Recognition of Borreliella burgdorferi CsrA by a nanobody

A protein surface that mixes nonpolar side chains with charged and polar groups poses a double problem. A partner must fit the nonpolar parts closely enough to displace water, while replacing the hydrogen bonds of any polar group it buries. Here that problem was posed to a nanobody (VHH) by a largely helical site on the translational regulator CsrA from Borreliella burgdorferi. All structures and binding effects came from computation, not experiment.

Target sequence: MLVLSRKANESIKINSDIEVLILEIKKDAVKIAIKAPENIKIFRSEIYEFIIEENKKSLLKDKHNISKIKSLFNHYFKNEN

Starting nanobody: QVQLVESGGGLVQAGGSLRLSCAASGFTFSNAIPAWFRRAPGKEREFVAAIYSPTGSTFYTDSVKGRFTISRDHAKNTVSLQMNSLRPEDTAVYYCATLDLLTQRAYWGQGTRVTVSA

In silico complex, binder last:
């Protein structure tokens, strides 16, 4: 596991074609940008988990999904991803 | 530029029906989670219904189950909420929302007012 420290406006390169940029550091959140080729799929972890669960359990009902849907519409940086 | 525009709100007597519609421009609902939220006077915004477009799975808050139906129209790029058996407690501003699975951004409409009189 690689651990790095980065300041705002600094980045990380992964291979030749992926870059992770630190755009802004706030008290309770970090705004990042990820540049990558179109074939690289990038998700917020909570969105990814919801997608996997819904695709896997199309035959099951789960009240916890309403709570998860509500949380997906929340934003740390008001009107941002 | 993504925009969501709601329509179909209004005044209706208890027991009546309304159909809300949400038109999108700047993206399509096919790879998304379209949803309806509402905010009653003096209350926080609450979830009403959603559809997970990739599978068509629908979700409803308990108080609207059996009375409200969320649906989408692929050709018109719209999402609708059919509201039947309306009650005074359904009175609220109804917001169209969607989480675009490609951009992972949530978009919100300006809201349409629904008033249900006794």
């Amino acid at each position: 596991m690689l651990v790095l420290s980065r300041k705002a406006n600094e980045s990380i390169k992964i291979n030749s074609d992926i870059e992770v940029l630190i755009l802004e550091i706030k008290k309770d959140a970090v705004k990042i940008a990820i540049k990558a080729p179109e074939n690289i799929k990038i998700f917020r972890s909570e969105i990814y988990e919801f997608i996997i669960e819904e695709n896997k359990k199309s035959l099951l009902k789960d009240k916890h999904n309403i709570s998860k849907i509500k949380s997906l519409f929340n934003h740390y940086f008001k009107n941002e991803n | 530029q993504v925009q969501l525009v709601e329509s179909g709100g209004g005044l209706v007597q208890a027991g009546g029906s309304l159909r809300l519609s949400c038109a999108a421009s700047g993206f399509t609902f096919s790879n998304a989670i379209p949803a309806w939220f509402r905010r009653a006077p003096g209350k926080e915004r609450e979830f009403v219904a959603a559809i997970y477009s990739p599978t068509g799975s629908t979700f409803y808050t308990d108080s609207v189950k059996g009375r409200f139906t969320i649906s989408r129209d692929h050709a018109k790029n719209t999402v609708s909420l059919q509201m039947n058996s309306l009650r005074p407690e359904d009175t609220a501003v109804y917001y169209c929302a969607t989480l675009d699975l490609l951009t992972q951004r949530a978009y919100w409409g300006q809201g349409t007012r629904v008033t249900v009189s006794a």

Residues are numbered sequentially along each chain, not by an antibody convention. Each mutant was made from the baseline, the best design up to that point, and compared with it. The first baseline was the starting nanobody, which could not be placed on CsrA with confidence.

1. F59W, in the binder's CDR2 loop, left predicted binding about the same and was not kept. The substitution enlarged a phenyl ring to an indole, preserving aromatic character. Neither design had a reliable position on the target, so their contacts could not be compared.

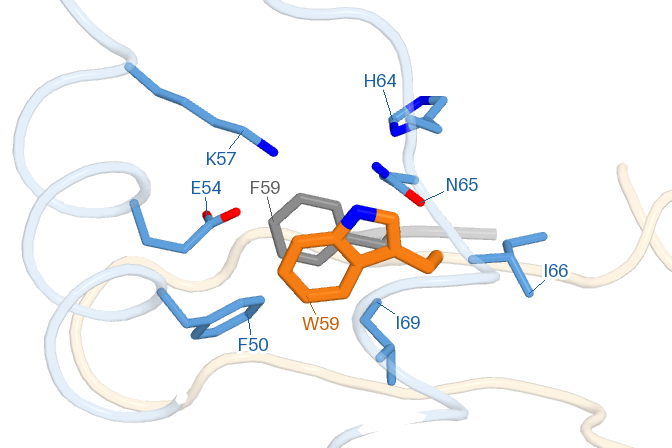
F59W near target Phe50, Glu54 and Ile69, with the old side chain in gray, the new one in orange and target residues in blue. Here and below, any dashes link polar atoms that lie close in one sampled model; the text counts only contacts that most of the models share.

2. Y52L, also in CDR2, was predicted to weaken binding, and Tyr52 stayed. Leucine remained hydrophobic but lacked tyrosine's flat ring and hydroxyl. Either feature may have mattered, though the binding geometry was too uncertain to say which.

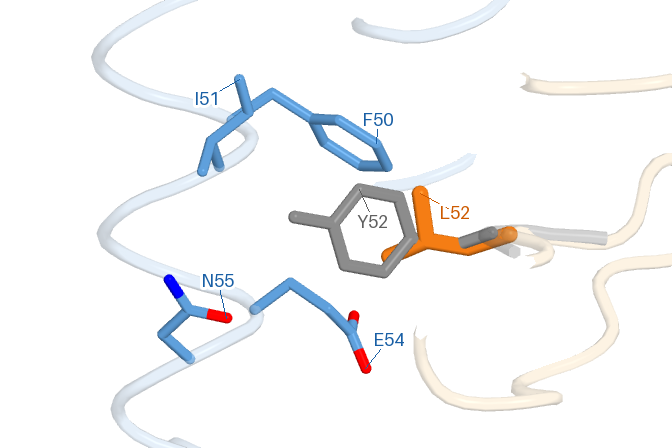
Y52L with target Phe50, Ile51, Glu54 and Asn55.

3. F59S came out behind in the prediction and was dropped. Again there were no dependable contacts to interpret. Since tryptophan had been tolerated at this CDR2 position and the small, polar serine was not, a large nonpolar surface seemed useful there.

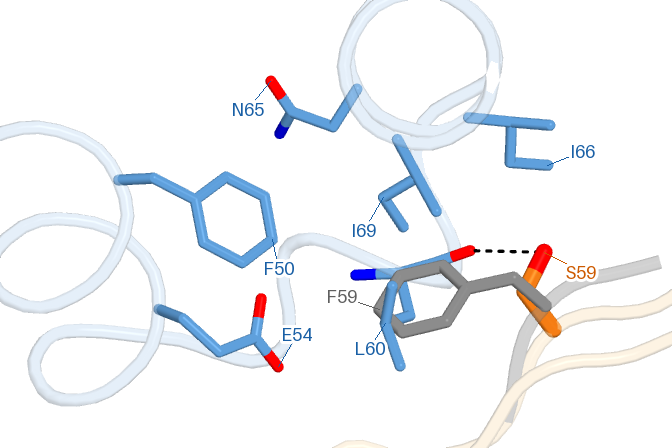
F59S with target Phe50, Glu54, Ile66 and Ile69.

4. L99M, in CDR3, made no appreciable difference to predicted binding, and the baseline stood. A branched hydrocarbon gave way to a flexible thioether of similar size, a conservative exchange that left the nanobody's placement unresolved.

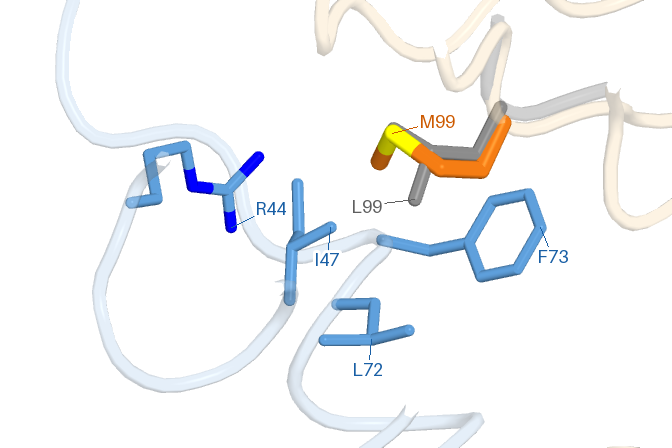
L99M with target Arg44, Ile47, Leu72 and Phe73.

5. P54V, in CDR2, came out level in the prediction and was not adopted. Valine lifted proline's restriction on the backbone while remaining small and nonpolar, but the added freedom produced no well-defined complex.

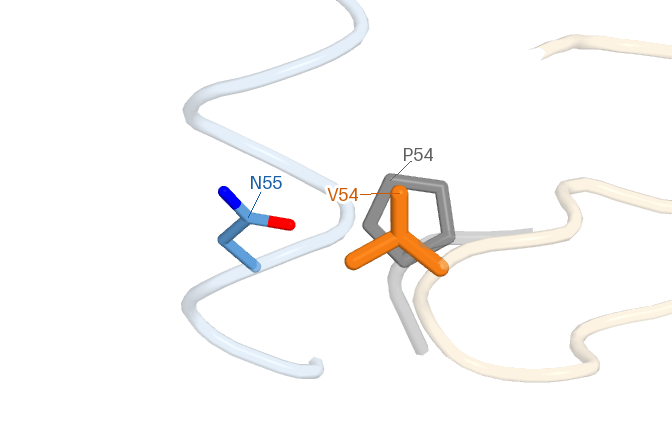
P54V with target Asn55.

6. Q104N, in CDR3, was predicted to bind about as well as the baseline, so Gln104 remained. Asparagine retained the amide on a side chain shorter by one methylene. With neither design reliably positioned, the result said little about the reach this amide needed.

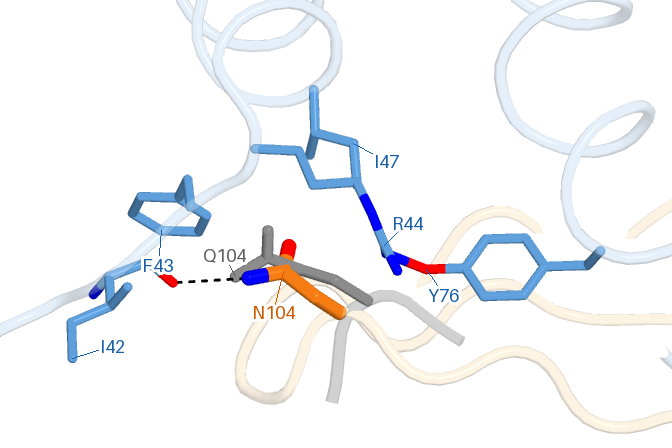
Q104N with target Ile42, Phe43, Arg44 and Ile47.

7. A106S, in CDR3, was predicted to stabilize the complex slightly and became the baseline. The nanobody now took up a credible position, with its Ser106 against target Phe73. Serine added a hydroxyl at little cost in bulk, although no hydrogen bond from it was evident in this model, and the contact alone did not explain the gain.

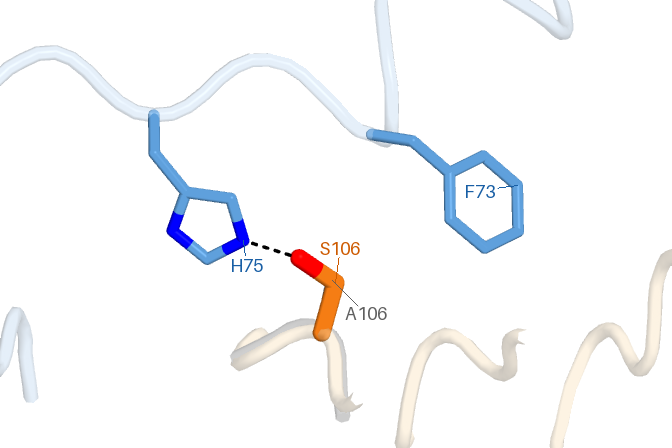
A106S with target Phe73 and His75.

8. Y52H/R105Y, spanning CDR2 and CDR3, was a poorer predicted binder and was discarded. In the baseline, binder Tyr52 lay against target Phe50 and Glu54 and hydrogen-bonded to target Asn55, whereas binder Arg105 only grazed target Glu80 and Asn81. The mutant lost its defined placement. Removal of the more engaged Tyr52 was the likelier cause, in keeping with Y52L, but the two substitutions were not separated.

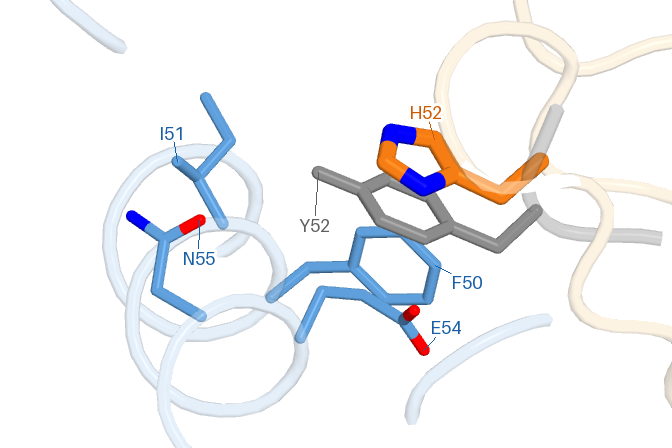
Y52H with target Phe50, Ile51, Glu54 and Asn55.

9. S57R, in CDR2, was predicted to boost binding slightly and was carried forward. Binder Ser57 had made a hydrogen bond to target Glu54, and the longer, positively charged arginine formed salt bridges with target Glu54 and Asp62. Meanwhile, binder Phe59 lost its packing against target Glu54, as did binder Leu101 against target Ile51. Those losses may have offset part of the benefit of pairing opposite charges.

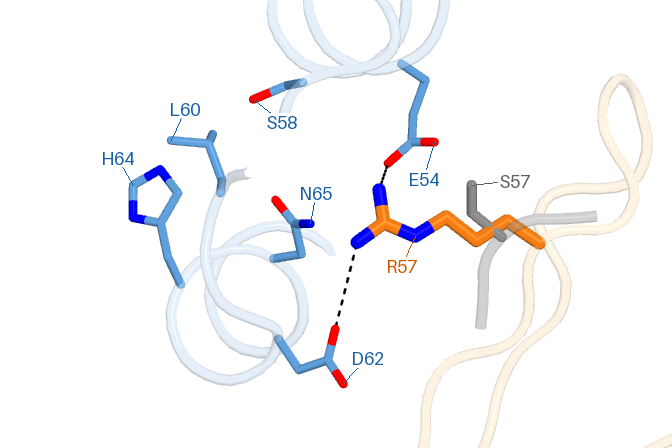
S57R with target Glu54, Ser58, Asp62 and His64.

10. L101V, in CDR3, was predicted to diminish binding, and the baseline was retained. Binder Leu101 had made only glancing contact with target Ile47, yet with valine the complex could no longer be modelled confidently. So marginal a contact did not account for the setback.

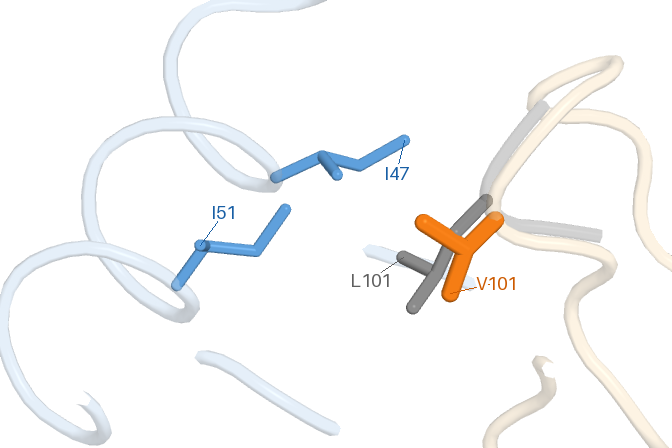
L101V with target Ile47 and Ile51.

11. T55S/F59W, both in CDR2, came out slightly ahead in the prediction and became the baseline. Binder Thr55 had no persistent contact, while Ser55 brushed target Glu54. The ring at binder position 59 kept target Phe50 and Ile69 as partners and exchanged target Asn65 for Glu54. Elsewhere, the binder's framework residue Phe47 lost contact with target Ile69. The small net gain could not be assigned to either substitution alone.

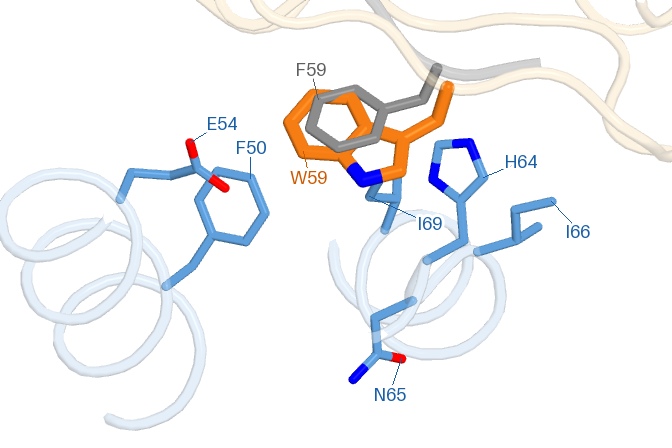
F59W with target Phe50, Glu54, Asn65 and Ile69.

12. W59F, a reversion that left Ser55 in place, had little effect on predicted binding, and Trp59 stayed. Phenylalanine again met target Phe50, Asn65 and Ile69. Binder Phe47 regained target Ile69, and binder Arg57 and Arg105 hydrogen-bonded to the target backbone at Ser58 and Asn79, respectively. In return, binder Ser106 lost a hydrogen bond to target His75, and binder Tyr107 parted from target Asn81. As in the first mutant, the two rings appeared nearly interchangeable.

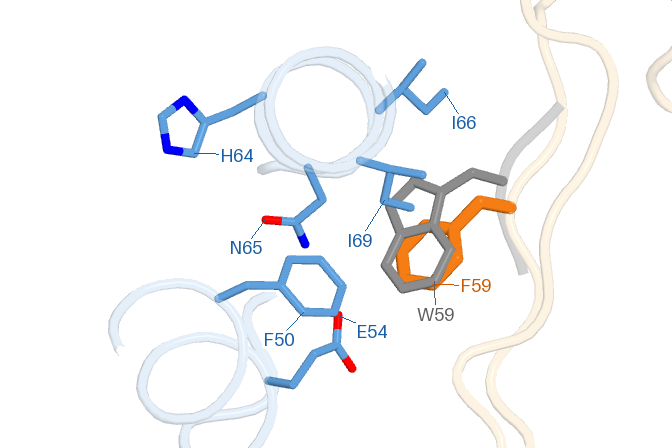
W59F with target Phe50, Glu54, Asn65 and Ile69.

13. A32V/L101V, in CDR1 and CDR3, was a slightly better predicted binder, and both substitutions were kept. Binder residue 32 made no lasting target contact in either form. Binder Val101 settled against target Ile51, where leucine had only skimmed target Ile47 and Ile51. Binder Ile33 gained packing against target Phe73, and binder Phe47 against target Ile69. Lost were a backbone hydrogen bond from binder Gln104 to target Arg44, and the packing of binder Ser106 and Tyr107 against target Phe73 and Asn81, respectively. Because L101V alone had been unfavorable, its effect probably depended on context, supplied by Val32 or the intervening CDR2 changes.

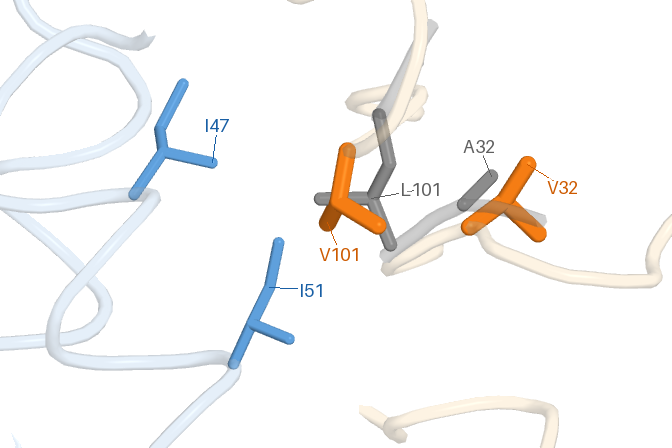
L101V and A32V with target Ile47 and Ile51.

14. Q104E/S106A, both in CDR3, was predicted to destabilize the complex severely and was rejected. Binder Gln104 had hydrogen-bonded to the target backbone at Ile42 and Arg44 while resting against target Phe43 and Ile47. Binder Ser106 had hydrogen-bonded to target His75 and the backbone of target Asn81. No reliable arrangement survived in the mutant. Glutamate replaced a neutral amide with a charged group unable to donate hydrogen bonds, and alanine removed a hydroxyl, so both changes could have contributed.

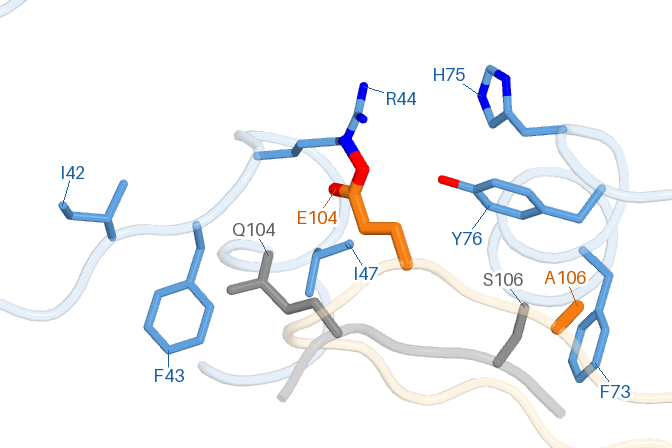
Q104E and S106A with target Ile42, Phe43, Arg44, Phe73 and His75.

15. P34L, in CDR1, was predicted to strengthen binding and entered the baseline. Neither proline nor leucine made sustained contact with CsrA. Elsewhere, binder Val101 gained packing against target Phe50, and binder Trp59 lost its contact with target Glu54. The benefit was presumably indirect: leucine restored a backbone NH and added nonpolar bulk, which may have given better support to neighboring residues that faced the target.

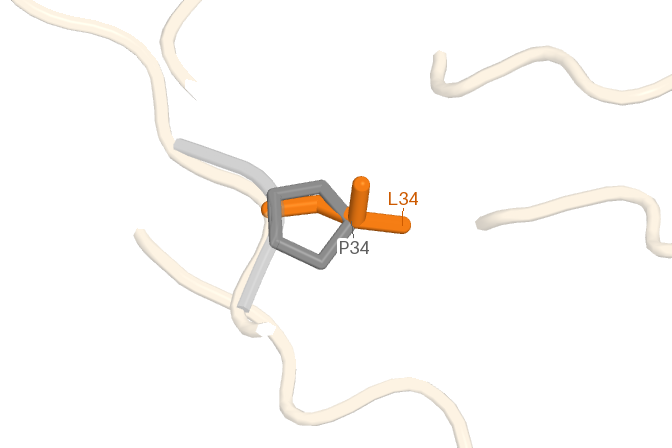
P34L, with no target residue near enough to be drawn.

16. L102F, in CDR3, came out about even in the prediction and was not retained. Binder Leu102 had lain at the edge of contact with target Phe43 and Ile51, and phenylalanine engaged both more fully. Binder Ile33 also reached target Ile69, binder Arg57 met target His64, and binder Trp108 hydrogen-bonded to target His75, while binder Trp59 lost target Ile66. The added contacts thus brought no clear predicted advantage.

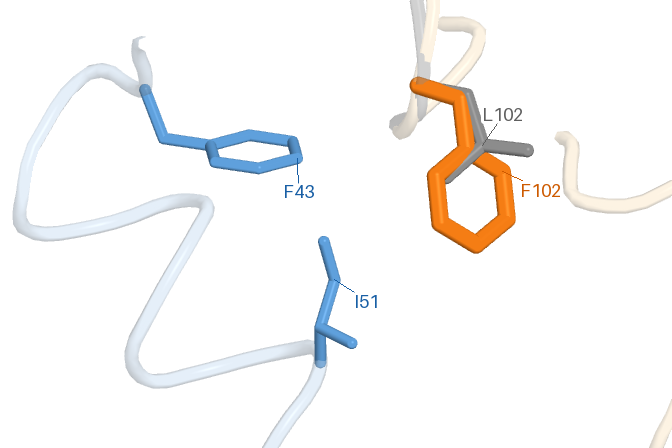
L102F with target Phe43 and Ile51.

17. Q104P, in CDR3, was predicted to weaken binding greatly, and Gln104 was preserved. Glutamine had linked the loop to the target backbone at Ile42 and Arg44 and covered target Phe43 and Ile47. With proline, the nanobody had no dependable placement. This single substitution showed the position to be sensitive, although loss of the amide could not be distinguished from proline's constraint on the loop.

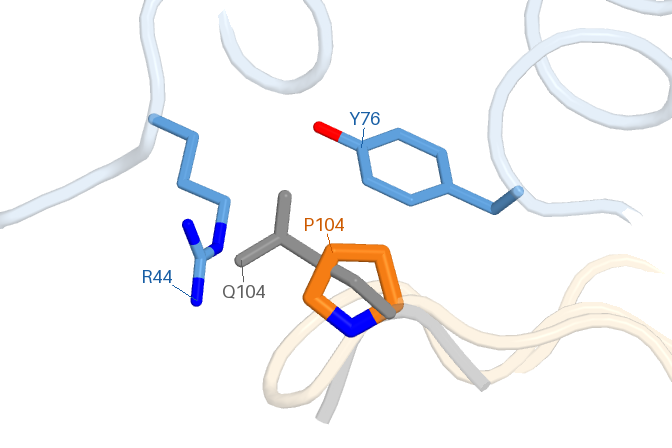
Q104P with target Arg44 and Tyr76, the old binder superimposed on the new pose.

18. I33L, in CDR1, came out slightly behind in the prediction and was set aside. Both isomers contacted target Phe50 and Phe73. Binder Arg57 gained packing against target His64, binder Trp59 hydrogen-bonded to that residue's backbone, and the backbone of binder Ser106 bonded to target Asn81. However, binder Trp59 lost target Ile66, and binder Trp108 lost target Phe73. Moving the side-chain branch may have disturbed nonpolar packing worth a little more than the new contacts.

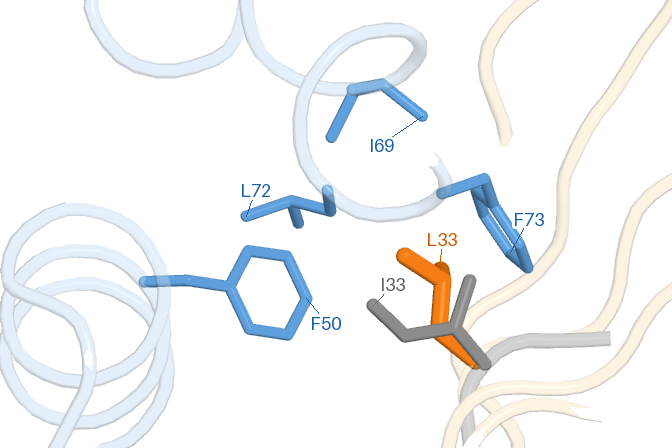
I33L with target Phe50, Ile69, Leu72 and Phe73.

19. W59Y/A97W, in CDR2 and CDR3, was predicted to diminish binding, leaving the baseline unchanged. Binder Tyr59 kept tryptophan's contacts with target Phe50, Ile66 and Ile69, added target Asp62 and Asn65, and hydrogen-bonded to target Glu54 and Asn65. Binder Trp97 reached target Leu72 as well as Phe73, which alanine had already touched. The nanobody shifted, bringing its Arg45 against target Phe73 and Phe77 and its Ile33 against target Ile69. Binder Ile33 and Ala35 lost target Phe73, and binder Arg57 lost its salt bridge to target Glu54. Crowding by Trp97 was a plausible cause, but neither substitution was tested alone.

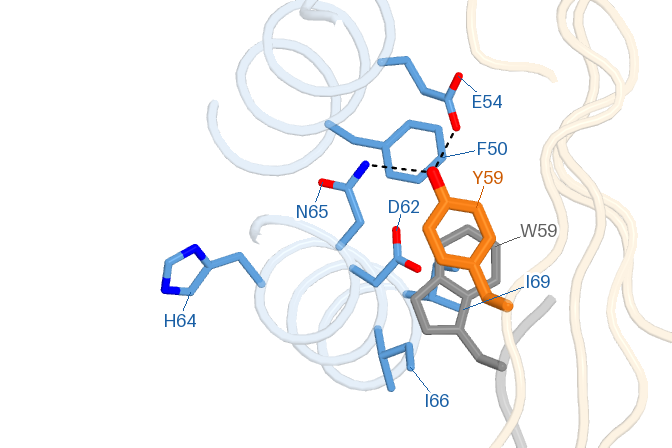
W59Y with target Phe50, Glu54, Asp62, Asn65, Ile66 and Ile69.

The best design overall was mutant 15, which carried A32V/P34L/T55S/S57R/F59W/L101V/A106S. Through mostly slight gains it had become a far better predicted binder than the starting nanobody, with an interface modelled at moderate confidence.

Final sequence: QVQLVESGGGLVQAGGSLRLSCAASGFTFSNVILAWFRRAPGKEREFVAAIYSPSGRTWYTDSVKGRFTISRDHAKNTVSLQMNSLRPEDTAVYYCATLDVLTQRSYWGQGTRVTVSA

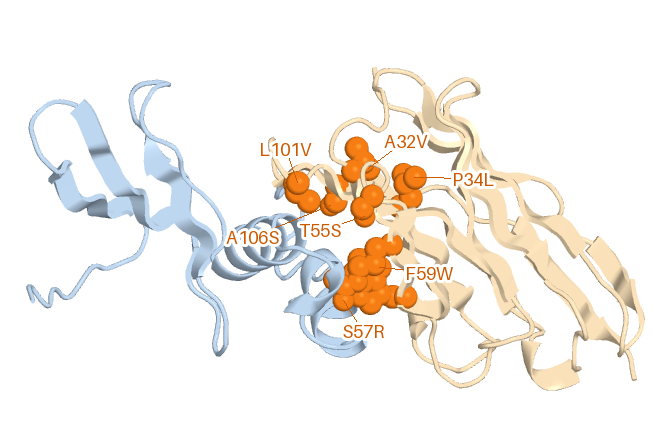
The final complex, with the target in pale blue, the binder in pale orange and side chains that differ from the start as orange spheres.

The predictions favored a binder that covered the nonpolar faces of the CsrA helices. Target Phe73 was surrounded by binder Ile33, Ala35, Phe37, Ala97, Leu99 and Trp108, while target Phe50 was met by binder Ile33, Tyr52, Trp59 and Val101. Binder Phe47 and Trp59 covered target Ile66 and Ile69, so the framework shared the interface with the loops. Among the side chains tried, the preferred ones were tyrosine at binder position 52, phenylalanine or tryptophan at 59 and, narrowly, isoleucine at 33.

Around this core, the predictions favored matched polar groups: an arginine at binder position 57 for target Glu54, a neutral amide at 104 for the target backbone at Ile42 and Arg44, and a small hydroxyl at 106 for target His75. Leucine at binder position 34 helped without a steady contact of its own, and valine at 101 was favorable only in designs that also carried Val32. The changes to avoid, by the same predictions, were serine at 59, replacement of Tyr52 and proline at 104, along with glutamate at 104 and great bulk at 97, although these last two were seen only in double mutants. Added contacts alone did not ensure better predicted binding, and the favored side chains were those that fitted together around target Phe50 and Phe73 while keeping these polar partners within reach.